Engineer: A phenylalanine sits at the heart of this site, with an arginine right beside it. The target is a bacterial HTH arsR-type domain-containing protein, and the binder is a 64-residue minibinder with two helices joined by a loop.

Target: MHATKSEIEMSDVHEHTGPDVGDAHLRLSSHEMTILAETFRLLGDPTRLRILLFCLNVPKAVGDIAESLGLSQTLVSHHLRLLRGARLVRGERQSRQVFYQVADAHVSDMLIDMASHIGEDHSED

Starting binder: SVEEEERFYRREIGPVADGLEALAERMEREGGEFTPEHEREARRLIREFFRLLREFVQLVLRNA

Here is the predicted structure of the unmutated complex.
Amino acid sequence: MHATKSEIEMSDVHEHTGPDVGDAHLRLSSHEMTILAETFRLLGDPTRLRILLFCLNVPKAVGDIAESLGLSQTLVSHHLRLLRGARLVRGERQSRQVFYQVADAHVSDMLIDMASHIGEDHSED
Amino acid sequence: SVEEEERFYRREIGPVADGLEALAERMEREGGEFTPEHEREARRLIREFFRLLREFVQLVLRNA
């Protein structure tokens, strides 16, 4: 049986590593660790992260992303290709346009949690 | 600021990503079994991954 690279996305990591990693039995392959490293580097670009966050709730066309973030469409398309390759977004063709959104609910829930809990580490202070 | 975000990457995100890659390489060299030592280091790195990502998301949103 062959696990595909797509099965080792942020959603898989979130499911295995939740906020309380210390108590859970963790098991990852070397391939999964490599994917995590690549994912972390991709998310460490603030422009790419802003694009990902803009796509959280509603699918967005490249032009809308570019206009909203003050970026060229060429730059947005470049970042979207990287995010799609890492399985953080998915594209859906509708007529002559491609609409992008966060790839799945696990990634979306993780990002919403991070954005919604400003200043919160383990519990509210 | 853009400078603050770049500094965060260099000092925090980059080293953790490097650590994850180094662990993956070591796991392959050591015959593929996931040992308790591998588990401890992976836990530490992954805990840092999520902590730093959360801090970075908040930094980016503040700088919007």

Analyst: Those are the target's F40 and R41. Every structure and binding effect here is a model's prediction, and none is an experimental result. Each round is compared with the parent, the best design so far.

Engineer: Round one changes V to M at position 16 and A to F at position 24, in the binder's first helix. What happens?

Analyst: The pair is predicted to weaken binding greatly and is dropped. In the parent, V16 rests on target F40, and A24 on target S30 and M33. The variant has no reliable placement. A ring may overfill alanine's space, but the two changes cannot be separated here.

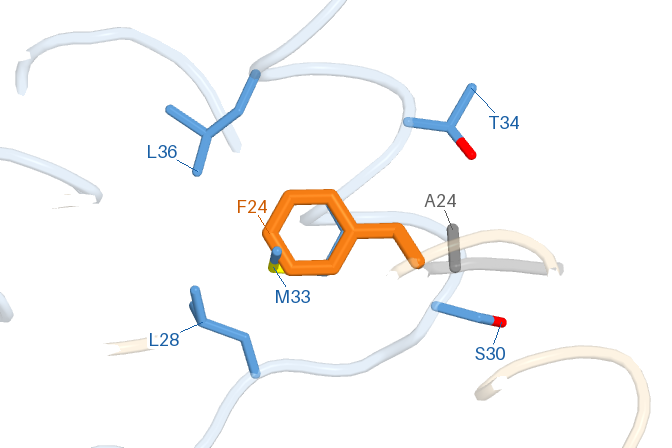
A to F at position 24, overlaid on the parent's pose, with the old side chain gray, the new one orange, and target residues including S30, M33 and T34 blue. Each close-up shows one of several predicted models, with close polar atoms joined by dashes; a bond that most other predictions lack is treated as absent in the text.

Engineer: What about M to Y at position 27, further along that helix?

Analyst: It comes out far behind in the prediction, so M27 stays. Methionine lies against target S29 and S30, while the tyrosine variant cannot be positioned with confidence. A flexible chain probably follows this surface better than a rigid ring.

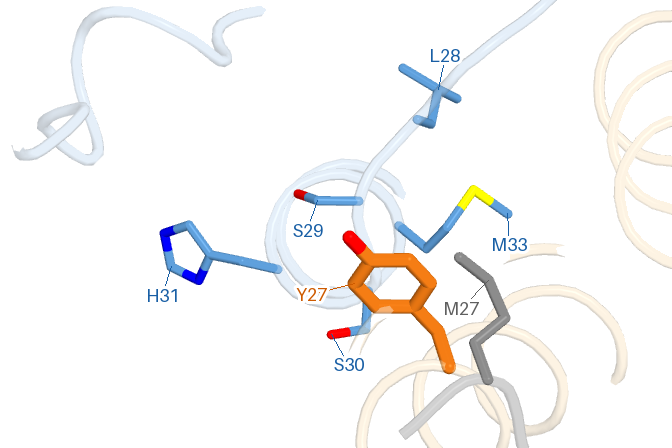
M to Y at position 27, overlaid on the parent's pose near target S29, S30 and M33.

Engineer: And A to Q at position 24, alone?

Analyst: Predicted binding is much weaker, and the parent stands. Alanine's fit against target S30 and M33 gives way to an uncertain complex, suggesting too little room for glutamine.

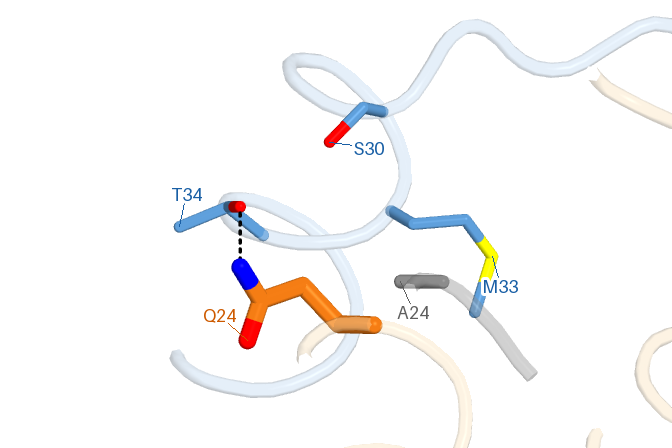
A to Q at position 24, with target S30, M33 and T34.

Engineer: How do E to D at position 5 and A to I at position 24 fare?

Analyst: They fall far behind in the prediction, and neither is kept. Binder E5 grazes target R50, whereas D5 has no lasting contact. I24 reaches target M33 and T34, but binder L23, M27 and F34 lose target M33, S29 and L26, respectively. Isoleucine may prop this end of the binder away, consistent with the other large replacements at 24.

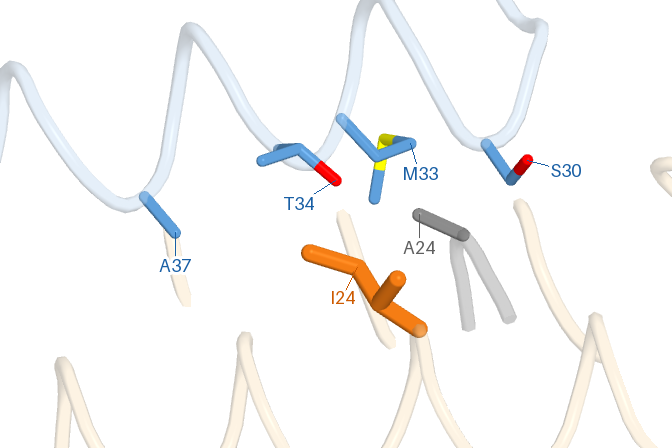
A to I at position 24, with target S30, M33, T34 and A37.

Engineer: In the second helix, what does F to Y at position 49 do?

Analyst: It is predicted to weaken binding, so F49 remains. Both rings lie against target F40, and tyrosine adds a hydrogen bond to its backbone. That bond may not repay the cost of taking a hydroxyl out of water.

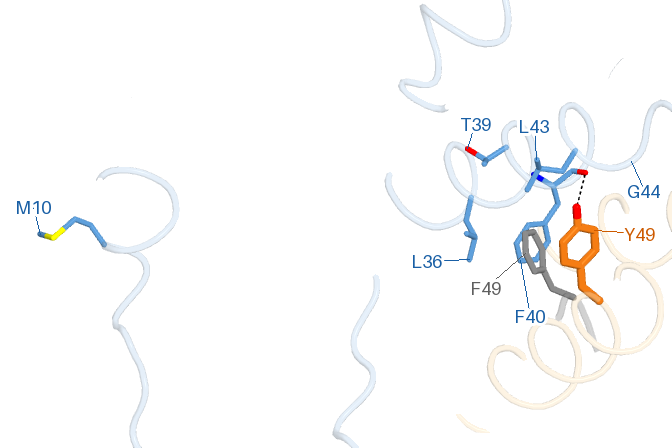
F to Y at position 49, with target F40, L43 and G44.

Engineer: Suppose V to M at position 16 comes with L to M at position 53.

Analyst: That variant comes out behind in the prediction and is set aside. M16 loses valine's contact with target F40, while binder M53 keeps leucine's contact with target M114 and adds L43. The lost F40 packing is a plausible cause, though this pair cannot establish it.

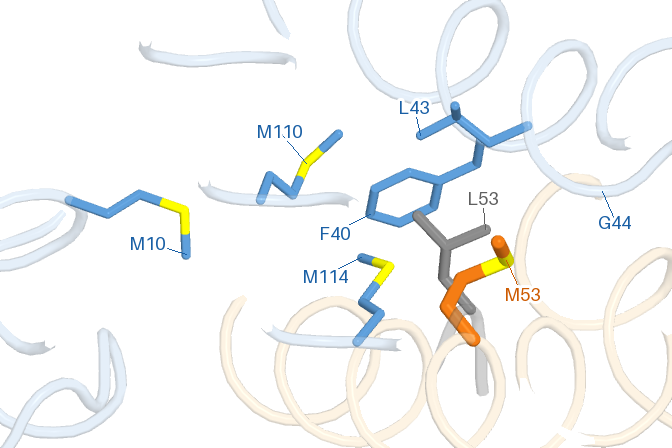
L to M at position 53, with target F40, L43 and M114.

Engineer: What about F to N at position 56, in the second helix?

Analyst: It is predicted to strengthen binding greatly, and this becomes the parent. F56 presses against target P46 and L49, whereas N56 only brushes L49. Elsewhere, binder A17 gains target A37 and binder F50 gains target H14, although the loop loses target L26. The ring may have been too bulky to let the helices settle.

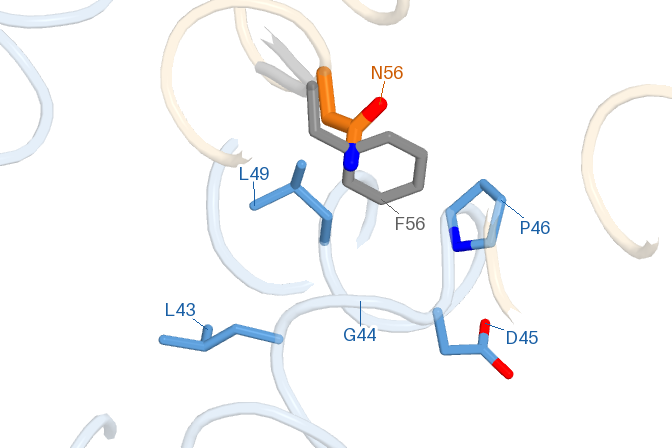
F to N at position 56, with target G44, P46 and L49.

Engineer: And A to L at position 17, midway along the first helix?

Analyst: Leucine comes out ahead in the prediction and is carried forward. Alanine touches target A37 and R41, while leucine reaches F40 and R41. Nearby contacts shift, with binder F50 gaining target F40 and binder I13 losing target G44. The benefit plausibly comes from covering more of the hydrophobic F40 ring.

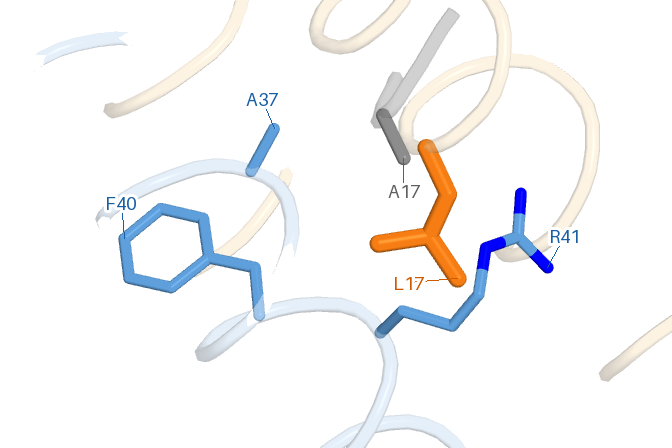
A to L at position 17, with target A37, F40 and R41.

Engineer: How does L to M at position 53 do by itself?

Analyst: Predicted binding is about level, so leucine stays. Both side chains meet target L43, L49 and M114, and methionine adds G44, while binder L61 loses target A115. This tolerance points toward M16 as the liability in round six, although the parent differs.

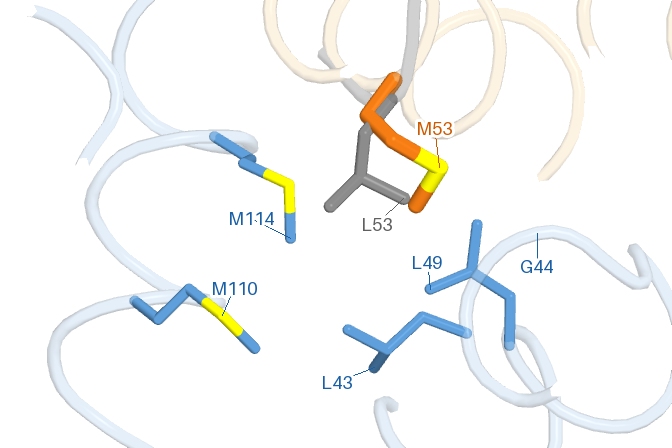
L to M at position 53, with target L43, G44, L49 and M114.

Engineer: What follows from R to V at position 43 with L to V at position 53, both in the second helix?

Analyst: A large predicted weakening, so both are discarded. Binder R43 hydrogen bonds to the backbone of target V21 and A24. Valine's side chain cannot do that and retains only the packing on target L26. Binder V53 keeps target M114 but falls short of L43 and L49. Either loss could matter.

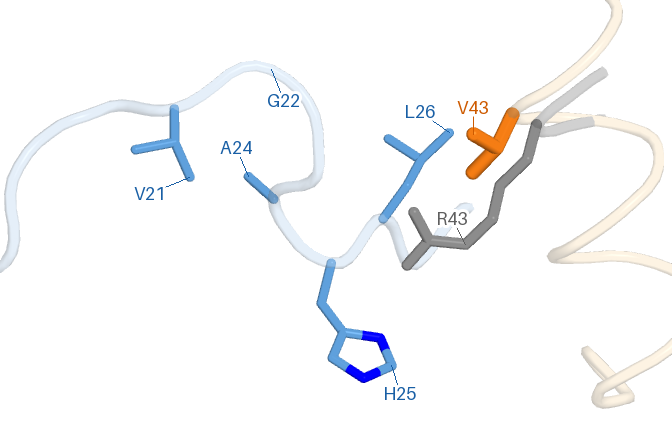
R to V at position 43, with target V21, A24 and L26.

Engineer: And L to A at position 17 with V to I at position 57?

Analyst: Together they come out behind in the prediction, leaving the parent in place. A17 keeps target R41 but gives up F40. In the second helix, I57 meets the same target residues as valine: L49, L53, M114 and A115. Undoing the earlier gain at 17 is the likelier explanation.

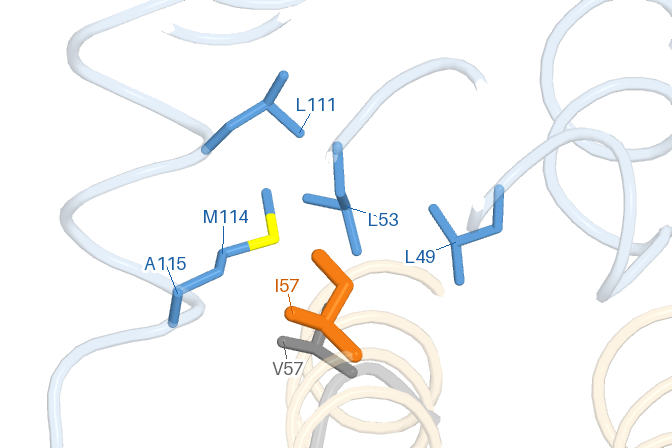
V to I at position 57, with target L49, L53, M114 and A115.

Engineer: What does L to Y at position 23 do in the first helix?

Analyst: It is predicted to weaken binding sharply and is not kept. L23 leans on target M33, but tyrosine leaves no trustworthy bound arrangement. Its longer, polar-tipped shape may fit poorly against the methionine, though there are no contacts to confirm that.

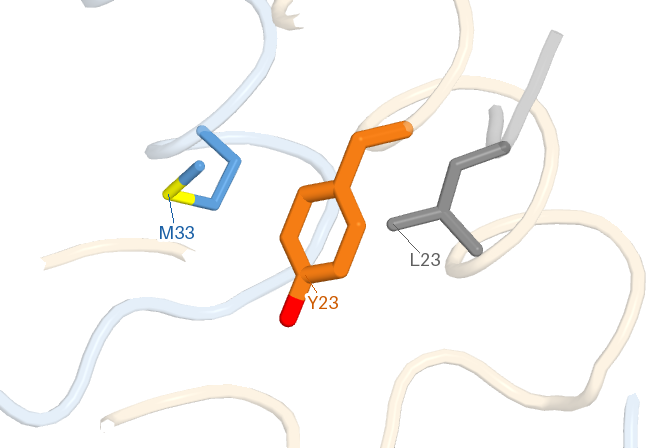
L to Y at position 23, with target M33.

Engineer: Near the binder's C terminus, how about L to K at position 61?

Analyst: Lysine comes out behind in the prediction, so L61 stays. Leucine covers target L53 and A115. Lysine retains A115 and hydrogen bonds to its backbone, but loses target L53. Hydrophobic cover seems worth more here than the added bond.

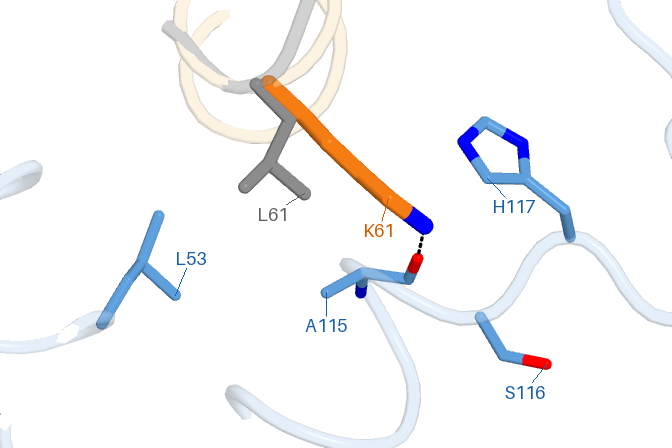
L to K at position 61, with target L53 and A115.

Engineer: And R to S at position 47, in the same helix?

Analyst: The prediction hardly moves, and the parent is retained. R47 only skims target V21 and G22, and serine makes no consistent contact, so there is apparently little to lose.

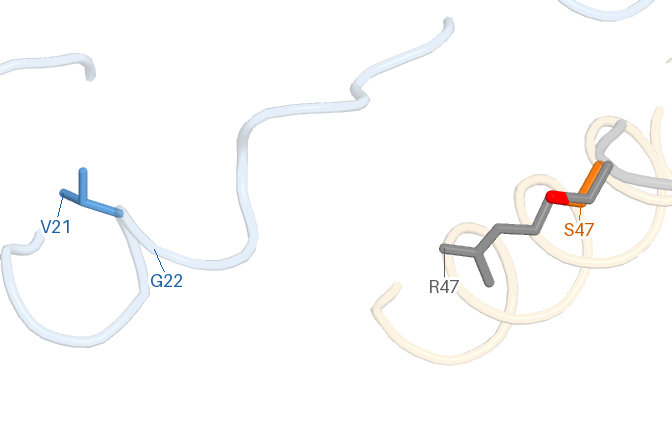
R to S at position 47, with target V21 and G22.

Engineer: What about V to I at position 60?

Analyst: Predicted binding is essentially unchanged, and valine stays. Both sit against target P46 and R50. Isoleucine also reaches L49, but neighboring binder L61 loses target L53, so the effects may cancel.

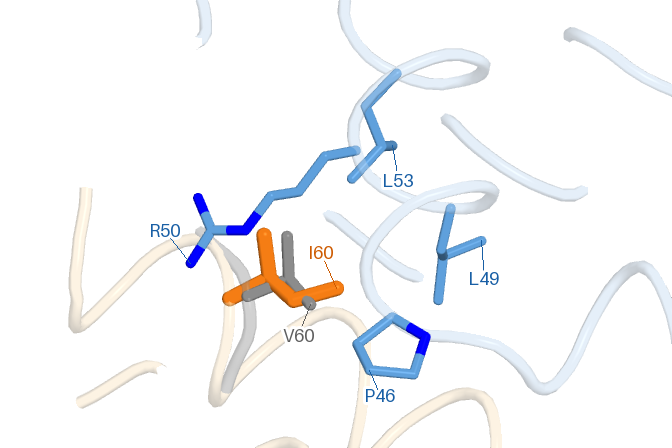
V to I at position 60, with target P46, L49 and R50.

Engineer: Suppose V to I at position 60 is paired with F to M at position 34, in the loop.

Analyst: They roughly tie with the parent in the prediction, and neither is adopted. F34 lies along target L26, R27 and L28, while methionine trades R27 for M33. I60 again adds target L49. The loop appears to accept either hydrophobic side chain.

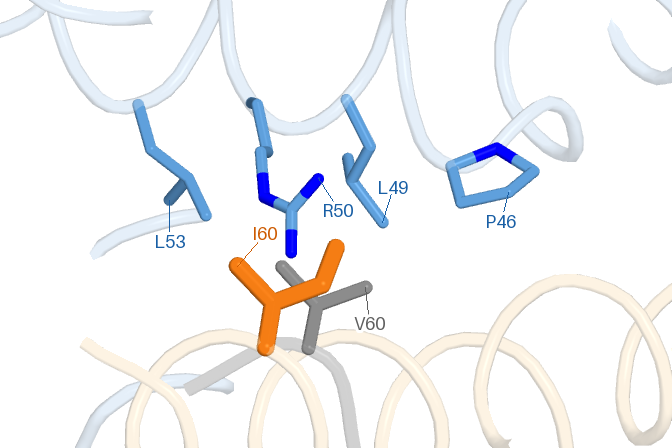
V to I at position 60, with target P46, L49, R50 and L53.

Engineer: How do L to K at position 20 and F to I at position 50 fare, one in each helix?

Analyst: They come out far behind in the prediction and are dropped. In the parent, L20 contacts target M33, A37 and F40, and F50 contacts target T17, F40, M110 and M114. The variant's placement is unreliable. Burying a charge and removing a broad ring could each disrupt this hydrophobic center.

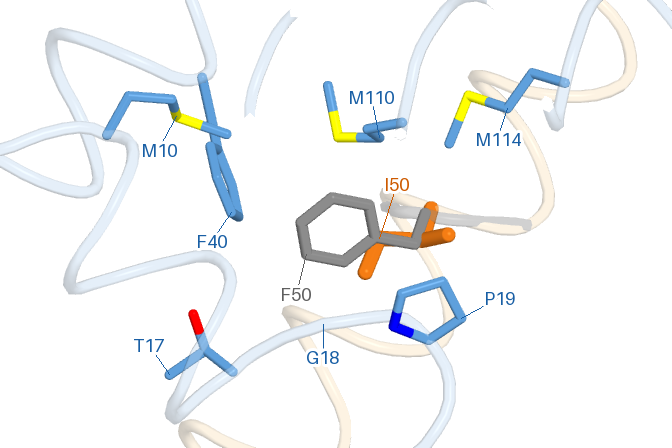
F to I at position 50, overlaid on the parent's pose near target T17, F40, M110 and M114.

Engineer: And Y to S at position 9, in the first helix, with N to L at position 56?

Analyst: The pair is predicted to strengthen binding, and both are kept. Y9 hydrogen bonds to target R41 and rests on G44, whereas S9 bonds to the G44 backbone. In this parent, N56 bonds to that backbone and touches target L49, while L56 fits against target G44, P46 and L49. Serine may take over the polar role while leucine supplies packing with less bulk than phenylalanine, but neither can be credited alone.

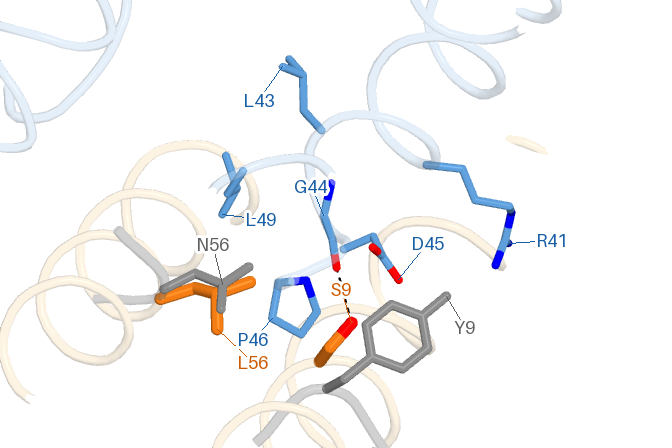
N to L at position 56 and Y to S at position 9, with target R41, G44, P46 and L49.

Engineer: Which design is best overall?

Analyst: That one, which comes out far ahead of the start in the prediction and has a confidently modelled interface. It differs from the start by carrying S9, L17 and L56.

Final binder: SVEEEERFSRREIGPVLDGLEALAERMEREGGEFTPEHEREARRLIREFFRLLRELVQLVLRNA

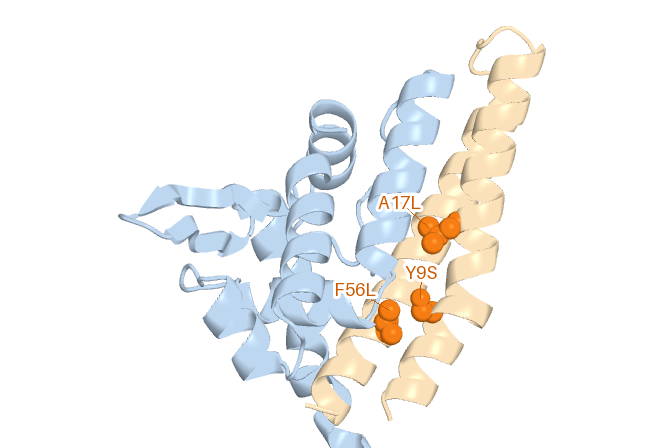
The final complex, with the target pale blue, the binder pale orange, and side chains that differ from the start as orange spheres.

Engineer: So what does this target want from a binder?

Analyst: The predictions favor hydrophobic cover around target F40, supplied by binder L17, L20, I46, F49 and F50. Binder L53, V57, V60 and L61 extend that surface across the patch around target P46, L49, M114 and A115. Near target M33, the preference is for alanine at binder position 24, flanked by L23 and M27, with phenylalanine or methionine at 34.

Among polar contacts, the favored design keeps binder R43 bonded to the target's loop backbone and pairs S9 with L56 around target G44. Binder D18 and E21 form salt bridges with target R41, though no round tests them.

The predictions argue against larger residues at binder position 24, tyrosine at 23, 27 or 49, phenylalanine at 56 and lysine at 61. From paired changes only, they also caution against methionine at 16, lysine at 20 and smaller side chains at 43, 50 or 53.